# Mutational Trials of a Nanobody Against a Glaciihabitans 4-Phosphopantetheinyl Transferase

The target was 4-phosphopantetheinyl transferase from Glaciihabitans; the sequence used may be one domain of it. The binder was a nanobody. Structures and binding effects alike were computed here, not measured, and whether any of these designs binds in reality is unknown.

Target sequence: MARTLQPADRAEALAALSAHEQGRLDATPRHKQDDFLAGRLLLRRLVTELTGDADVEIVAKCPDCGGPHGQPTVPDSTVWLSLSHGVDAVVAAASLEGRVGVDVERLDQPEALEAIRSLTGEATTQRWTRVEAILKADGRGLRVDPSQVVIEGDTGWVRGEATRYALEERELAPGLRASLAAEF

Starting design: QVQLQESGGGLVQAGDSLRLSCAASGRNIAAFNMGWFRQAPGKEREFVAGIEGIYGSTHYADFVKGRFTISRDNVKNTVYLQMNSLKPEDTAVYYCAAGPSWSEGFGPEDYEYWGQGTQVTVSS

Here is the predicted structure of the unmutated complex.
């Protein structure tokens, strides 16, 4: 379902886009354009709140192939970012203290449950949002199979890696859950 | 680590239908944004249709105008493009692509794995 921005927020998001981001917006199907804009607006507002810098460049360079599908970053900054587009929601997270990943999902949708079961063997959206948040914080994209994610209590990690993530969860609305993974 | 193989292309007449298939191996496609792109001679590769992540949300380029339908079969690990009411301007090589489920874009650069392509030719 497409997200629609209020005119003032849309204008703010548009005014802040880099030339590269404008090109990405232009290539985006019309009904998805406001979702893209909302993501960039949230990321810029968070960076400004944490650092005080209002004019930041956000890039999403994949560390493996160089393409624009990597985790969002701010060049020359210590801020870590994550962004999730879910059904009816856009959620962002930022930290000055280490890697973060965020994922937002609608709970227990039939089609999603079937996909999650095929990926993990377990059919709960709640576990999936935690797995996805960890993978986003890890940042390696398609190279990490979801089955490699280990969760024990409120701690998660990718098998073979030393980095550990503290997990937090919030229900944003009935049936809409966000999971945060934060490096510690 | 993902391998994609397209099939189902061919020569058809305007107004005909054709169904493309993309068989995936190596990884479960439910973890990916899957897409179809096309490239006509002398033109850049352009987005046709996509199906996203675990929800299977579908998206189409504006020129599709309801003529094409993307779908997937998680059991067969296969993505389909049903193309109806074909026009000569649909003539192109059609590519299947897989990209990370968190990618925000629909350009070729937002997809990491690609098939070899299948030719679709629509005669008038």
């Amino acid at each position: 379902m497409a997200r629609t921005l209020q005119p003032a927020d849309r204008a703010e998001a548009l005014a802040a886009l880099s030339a590269h981001e404008q090109g990405r917006l232009d290539a985006t199907p019309r009904h998805k354009q406001d979702d893209f804009l909302a993501g960039r607006l949230l990321l810029r507002r968070l960076v400004t709140e944490l650092t005080g810098d209002a004019d930041v460049e956000i890039v999403a360079k994949c560390p493996d192939c160089g393409g624009p599908h990597g985790q969002p970053t701010v060049p020359d900054s210590t801020v870590w970012l994550s962004l999730s587009h879910g059904v009816d929601a856009v959620v962002a997270a930022a930290s000055l203290e280490g890697r973060v990943g965020v994922d937002v999902e609608r709970l227990d949708q039939p089609e999603a449950l079937e996909a999650i079961r095929s990926l993990t063997g377990e059919a709960t959206t709640q576990r999936w949002t935690r797995v996805e948040a960890i993978l986003k914080a890890d940042g390696r994209g398609l190279r990490v199979d979801p089955s490699q994610v280990v969760i024990e209590g409120d701690t998660g990690w990718v098998r073979g890696e030393a980095t550990r993530y503290a997990l937090e969860e919030r229900e944003l609305a009935p049936g809409l859950r966000a999971s945060l993974a934060a490096e510690f | 680590q993902v391998q994609l193989q397209e099939s189902g292309g061919g020569l058809v007449q305007a107004g005909d239908s054709l169904r493309l298939s993309c068989a995936a191996s190596g990884r479960n496609i439910a973890a990916f944004n899957m897409g179809w792109f096309r490239q006509a001679p002398g033109k850049e590769r352009e987005f046709v249709a996509g199906i996203e992540g675990i929800y299977g949300s579908t998206h189409y380029a504006d020129f599709v105008k309801g003529r094409f339908t993307i779908s997937r079969d998680n059991v067969k690990n296969t993505v389909y493009l049903q193309m109806n009411s074909l026009k000569p301007e649909d003539t192109a090589v059609y590519y299947c692509a897989a990209g990370p489920s968190w990618s925000e874009g629909f350009g070729p650069e937002d997809y990491e794995y690609w098939g070899q392509g299948t030719q679709v030719t629509v005669s008038s």

Both chains are numbered sequentially from their first residue, so nanobody positions do not follow an antibody numbering scheme.

In the starting model, all three binder loops met the target. In CDR1, N28, A30 and A31 lay near S118, A115 and L119 of the target, while R27 paired with D145. In CDR2, I54 sat among A112, A115, I116 and W128, Y55 reached E105, and H59 hydrogen-bonded to H31. CDR3 covered the most ground: W102 lay by H69, K136 and G141, E104 formed a salt bridge with R40, F106 lay over T28, P29 and K32, and D110 paired with R24. The framework residue D62 formed a salt bridge with R30.

Each trial below was compared with the current lead, which changed only when a trial improved on it.

## Trial 1: N28H and E104L

Two mutations were made together. In CDR1, N28 hydrogen-bonded to S118 and touched L119. In CDR3, E104 formed a salt bridge with R40, hydrogen-bonded to H85 and lay against F36 and L83.

Predicted affinity was essentially unchanged, and the starting design remained the current lead. H28 kept contact with S118 and L119 but lost the hydrogen bonds. L104 rested against D35, F36 and H85, without the charge pairing to R40. A new salt bridge between the binder's E52 and K32 may have offset part of that loss.

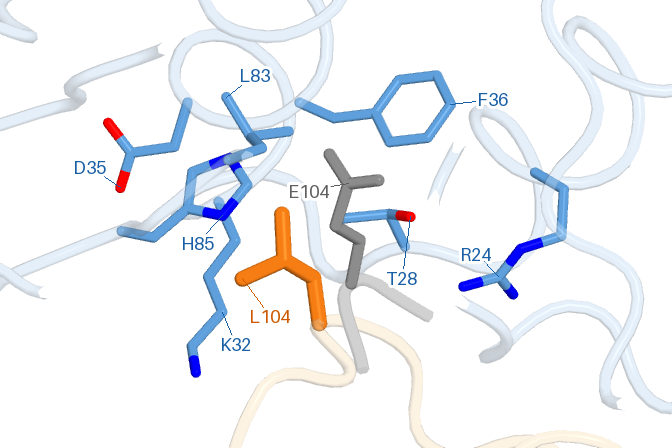
Close-up of E104L, with the old side chain in gray, the new one in orange and target residues, including F36, L83 and H85, in blue. Dashes in these pictures mark polar contacts in a single prediction; the text goes by what most predictions agree on, which may be fewer bonds.

## Trial 2: R27N and F106L

R27, in CDR1, formed a salt bridge with D145 and hydrogen-bonded to the backbone of L142. F106, in CDR3, covered T28, P29 and K32. Both were replaced by smaller residues.

The calculation neither favored nor disfavored the pair, so the current lead stayed in place. N27 made only slight contact with L142, and L106 kept only P29. Elsewhere, E52 paired with K32 and the binder's E112 with R143. These new salt bridges may have compensated for the lost contacts.

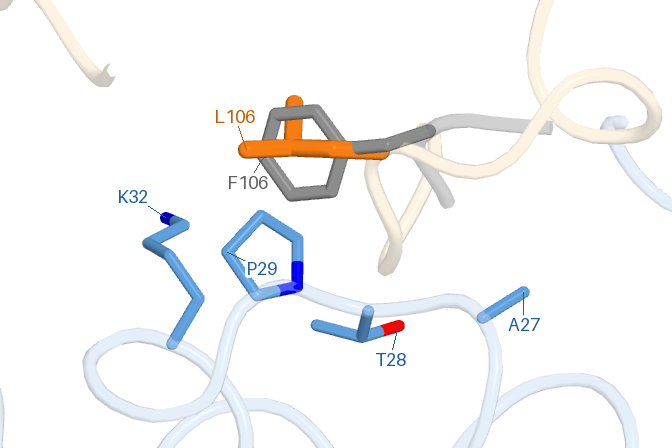
Close-up of F106L, with target residues A27, T28, P29 and K32.

## Trial 3: A30M

A30, in CDR1, was a small residue set against A115 and L119. Methionine offered a longer, flexible hydrophobic side chain at the same place.

The predicted effect was neutral, and the mutation was not carried forward. M30 touched the same two residues, A115 and L119. The extra length therefore brought no new partner, which probably explains the lack of gain.

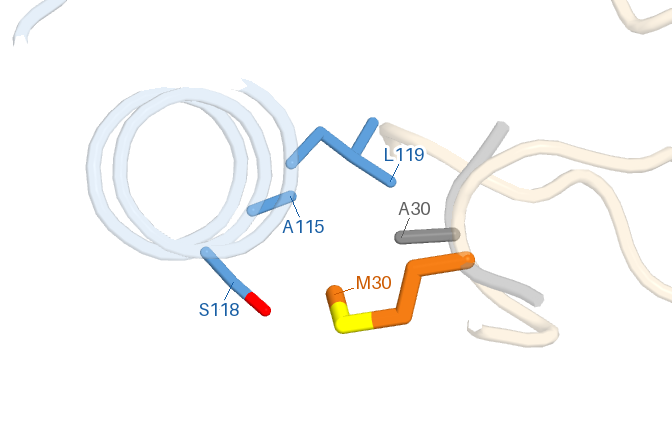
Close-up of A30M, with target residues A115, S118 and L119.

## Trial 4: G99I and E109R

Both positions are in CDR3. G99 only brushed L142. E109 lay against P68, and its backbone hydrogen-bonded to H69. The second mutation reversed a charge.

Predicted affinity showed no clear change, and the current lead was kept. I99 now rested on H69, while R109 had only light contact with G23, R24 and P68 and lost the backbone hydrogen bond. W102 also lost its hydrogen bond to the backbone of H69. Placing an arginine near R24 would be expected to cost something, but a new salt bridge from E112 to R143 may have balanced it.

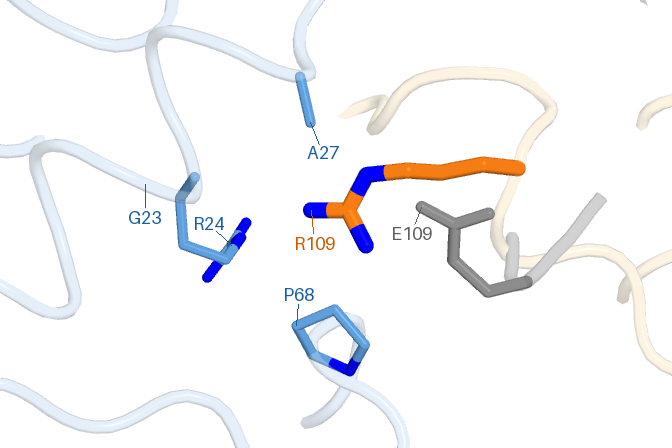
Close-up of E109R, the old binder laid onto the new pose, with target residues G23, R24, A27 and P68.

## Trial 5: F106T

F106 was revisited alone. In the current lead, its ring covered T28, P29 and K32, and threonine replaced it with a small, partly polar side chain.

As a predicted binder, the variant was on a par with the current lead, which stayed as it was. T106 kept P29 and hydrogen-bonded to the backbone of A27. E52 again paired with K32, while R27 lost its salt bridge with D145. The new polar contacts may have made up for the lost aromatic surface.

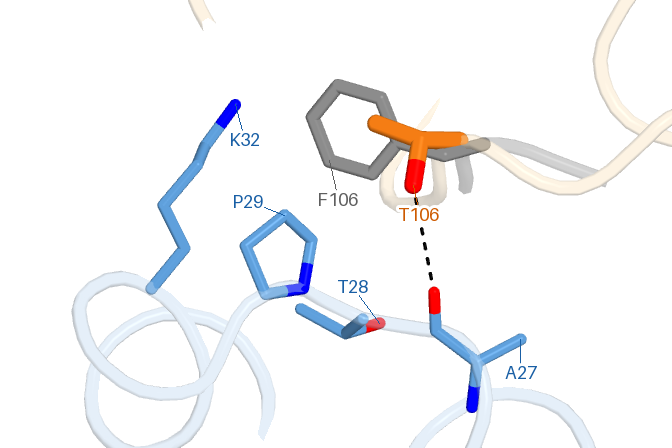
Close-up of F106T, with target residues A27, T28, P29 and K32.

## Trial 6: W102N

W102, in the middle of CDR3, hydrogen-bonded to the backbone of H69 and lay over K136 and G141. Asparagine removed the whole aromatic ring.

No meaningful difference in predicted affinity resulted, and tryptophan was retained. N102 made only light contact with H69 and K136, and R27 again lost its pairing with D145. E112 gained contact with H69, but the contacts do not explain why so large a reduction was tolerated.

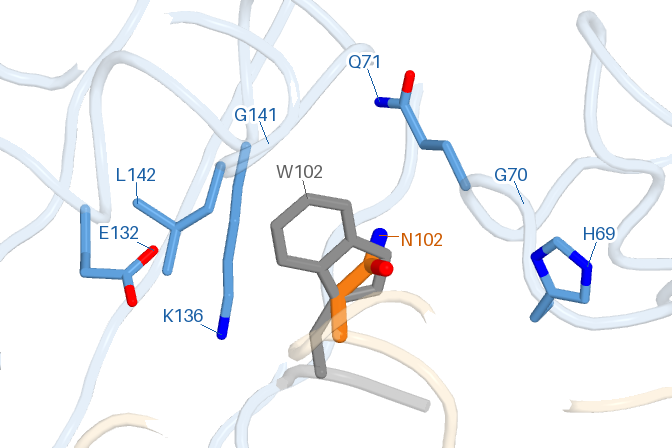
Close-up of W102N, with target residues including H69, K136, G141 and L142.

## Trial 7: I54V

I54, in CDR2, sat in a hydrophobic patch formed by A112, A115, I116 and W128. Valine is also aliphatic but slightly smaller.

Predicted affinity increased, and I54V became the current lead. V54 kept A112, I116 and W128 and gave up A115. Nearby, Y55 gained contact with W128 but lost its hydrogen bond to E105, and W102 reached R140. A likely reason is that the more compact side chain suited the patch while remaining hydrophobic.

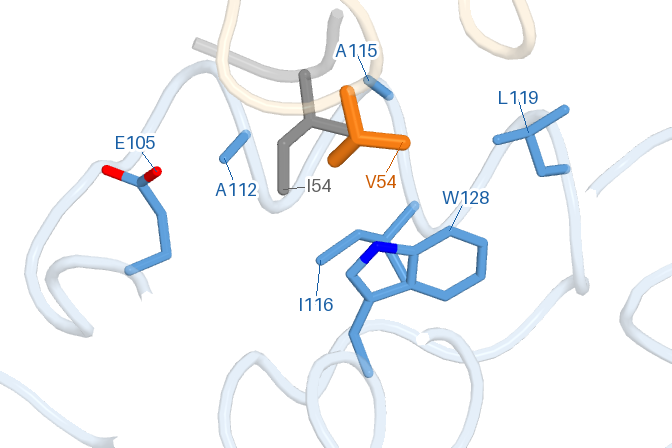
Close-up of I54V, with target residues including A112, A115, I116 and W128.

## Trial 8: Y55L and S103F

In the new lead, Y55 of CDR2 touched E105, A112 and W128. S103, in CDR3, had only passing contact with R24 and H69. One mutation removed an aromatic ring and the other added one.

The predicted effect was close to zero, so neither mutation was kept. L55 touched only Q109, and F103 merely grazed H85. A31 picked up L119 and W128, and V54 regained A115. These hydrophobic contacts may have covered the loss at position 55.

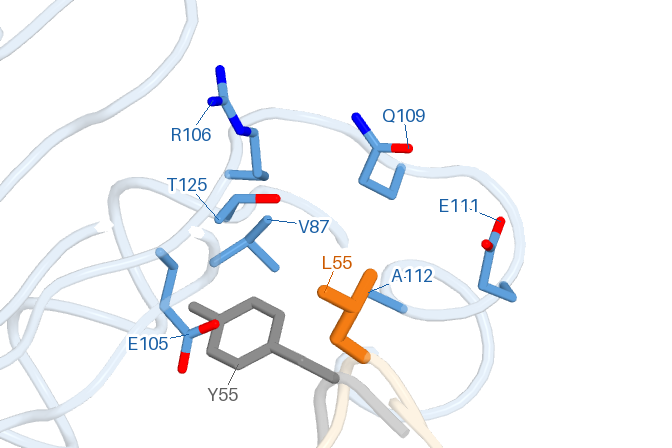
Close-up of Y55L, with target residues including E105, Q109 and A112.

## Trial 9: G107A

G107, in CDR3, had no steady contact with the target. Alanine added a single methyl group.

Predicted affinity held level, and glycine stayed in the current lead. A107 touched A27 only lightly, so the small added surface probably contributed little.

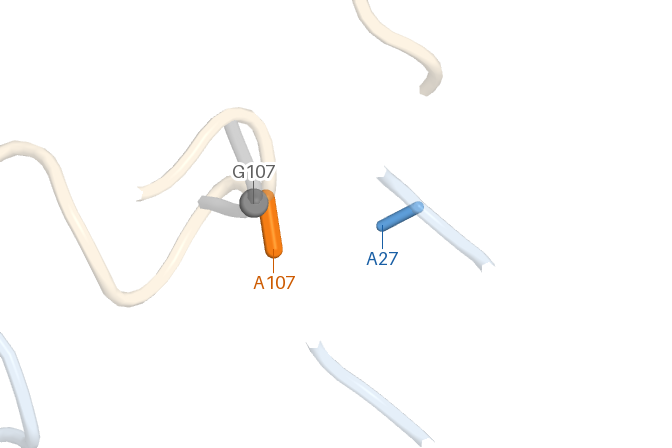
Close-up of G107A, with target residue A27.

## Trial 10: V54A and Y55H

These neighbors in CDR2 were changed together. V54 filled the patch at A112, I116 and W128, and Y55 lay against E105, A112 and W128.

The double mutant was a poorer predicted binder, and the current lead was retained. A54 held only W128, while H55 made slight contact with V87, E105 and A112. R27 recovered its salt bridge with D145, but this did not rescue the design. The likely cause is lost hydrophobic surface, though the trial cannot divide the loss between the two positions.

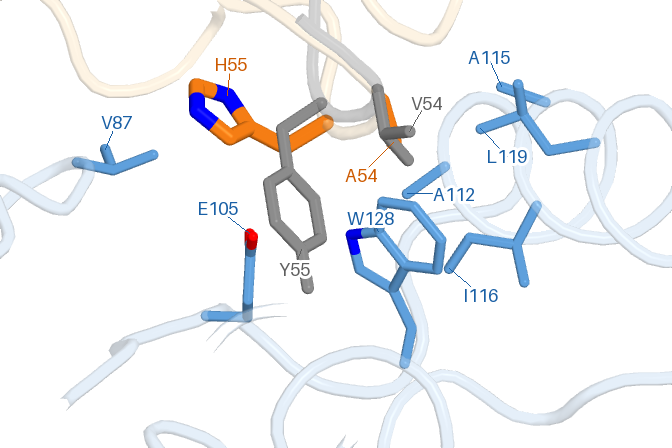
Close-up of V54A and Y55H, with target residues including E105, A112, I116 and W128.

## Trial 11: E109Q

E109, in CDR3, lay against P68 and hydrogen-bonded to H69 through its backbone. Glutamine kept nearly the same size and removed the charge.

The calculation showed no preference, and E109 remained. Q109 reproduced both contacts. Since E109 had no charged partner in the model, losing its charge probably mattered little.

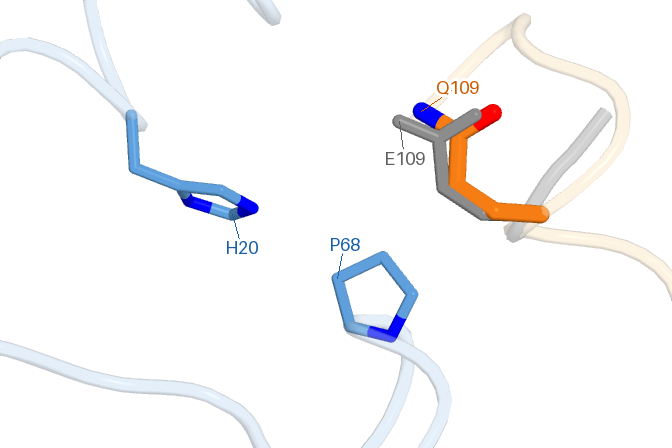
Close-up of E109Q, with target residues H20 and P68.

## Trial 12: S57D and D110E

S57, in CDR2, had only slight contact with V87. D110, in CDR3, formed a salt bridge with R24. The first mutation introduced a negative charge, and the second lengthened an existing acid.

This pair was favored by the calculation, and both mutations entered the current lead. D57 formed a salt bridge with R106. E110 kept its pairing with R24, and its backbone hydrogen-bonded to H69. Added charge pairing is a plausible reason, but the trial does not show how much each mutation contributed.

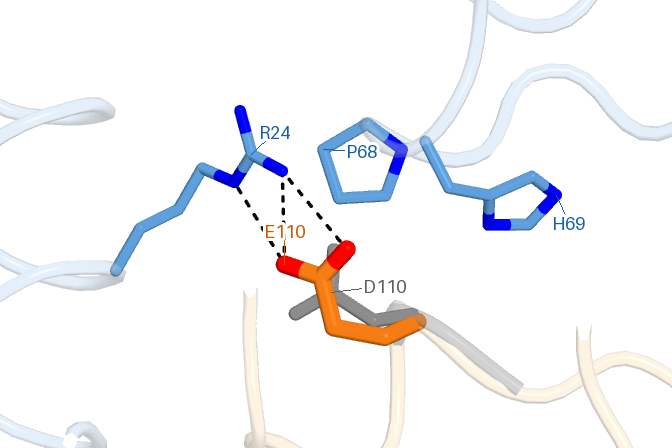
Close-up of D110E, with target residues R24, P68 and H69.

## Trial 13: P100L

P100, in CDR3, rested on H69. Leucine replaced a rigid residue with a more flexible hydrophobic one.

Predicted affinity did not shift appreciably, and proline was kept. L100 moved to L142 and R143, and W102 gained G70, Q71 and K136. In exchange, hydrogen bonds were lost from W102 and E110 to H69 and from E104 to H85. The new nonpolar contacts may simply have balanced the lost polar ones.

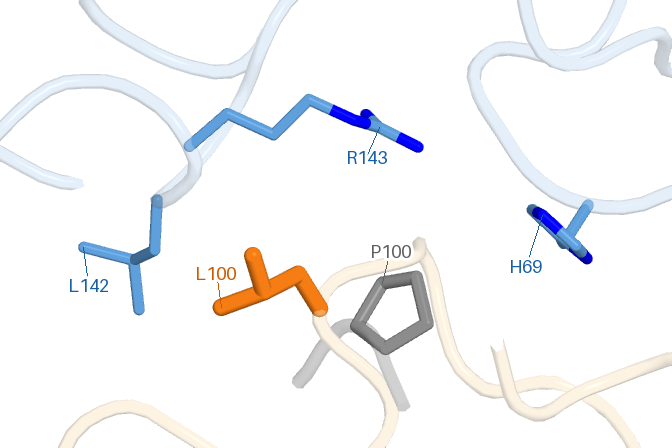
Close-up of P100L, with target residues H69, L142 and R143.

## Trial 14: H59T

H59, in CDR2, hydrogen-bonded to H31 and lay against K32. Threonine is smaller and has no ring.

Predicted affinity was higher, and H59T joined the current lead. T59 lost the hydrogen bond to H31 but touched both P29 and K32. Y55 now hydrogen-bonded to D103 and again met W128, while D57 ended up near the like-charged E105. The smaller side chain may have allowed a better overall fit, although the contacts do not prove it.

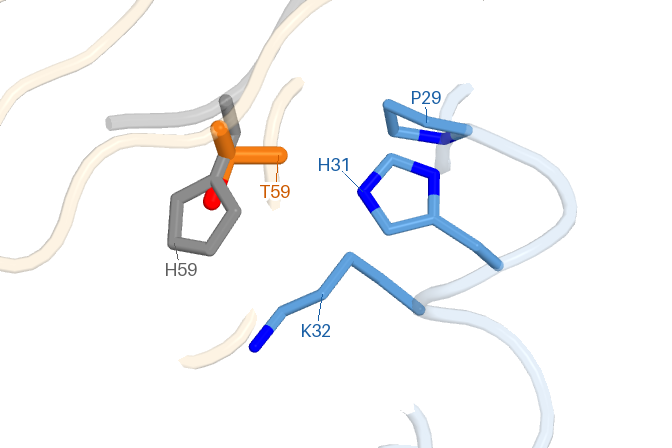
Close-up of H59T, with target residues P29, H31 and K32.

## Trial 15: D57I

In the current lead, D57 of CDR2 no longer paired with R106 and instead lay near E105, another acid. Isoleucine removed the charge and added hydrophobic surface.

The result was a predicted tie, so D57 was retained. I57 rested against V87 and escaped the like-charge contact. Both changes might be expected to help, and the contacts do not explain why no gain appeared.

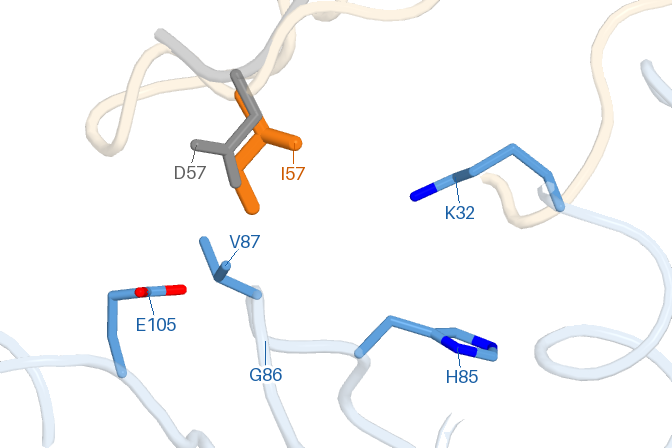
Close-up of D57I, with target residues including V87 and E105.

## Final Design

The overall best design was the lead from trial 14. It carried I54V, S57D, H59T and D110E, and its predicted affinity was far higher than that of the starting design.

Final design: QVQLQESGGGLVQAGDSLRLSCAASGRNIAAFNMGWFRQAPGKEREFVAGIEGVYGDTTYADFVKGRFTISRDNVKNTVYLQMNSLKPEDTAVYYCAAGPSWSEGFGPEEYEYWGQGTQVTVSS

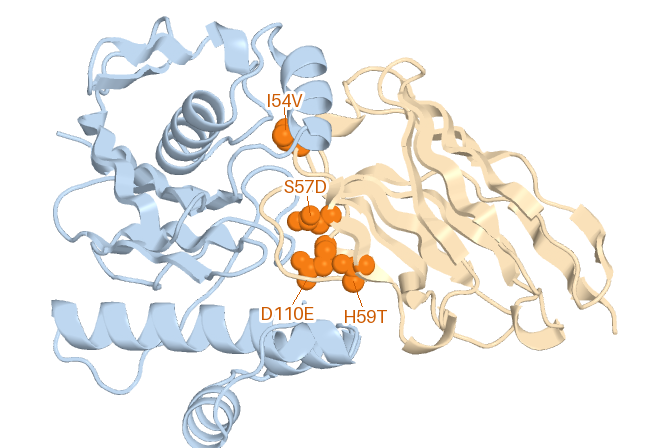
The whole final complex, with the target in pale blue, the binder in pale orange and the side chains that differ from the start as orange spheres.

## What This Target Wants from a Binder

The predictions favor a compact aliphatic residue at binder position 54, facing A112, I116 and W128. Valine outranked isoleucine there. Alanine appeared only alongside Y55H, in a pair that scored worse, so shrinking position 54 while replacing Y55 with histidine is best avoided. Y55 itself makes useful-looking contacts, but leucine was tolerated there in combination with S103F.

At position 59, beside P29 and K32, threonine was preferred to histidine. At position 110, an acid suits R24. Glutamate is a reasonable choice, although its gain came together with S57D. Aspartate at 57 is less certain, because isoleucine later matched it.

Much of CDR3 was tolerant. Single replacements at W102, F106, P100 and E109 changed little, so their contacts should not be read as proof of importance. E104 faces R40 and D62 faces R30, both sensible charge pairings, yet E104L was tolerated alongside N28H and D62 was never tested.

In general, acids belong near the target's R24, R30 and R40, and hydrophobic side chains near its A112, I116 and W128. Acids crowding E105 or D64 are a reasonable thing to avoid on charge grounds, though relieving the contact with E105 brought no predicted gain.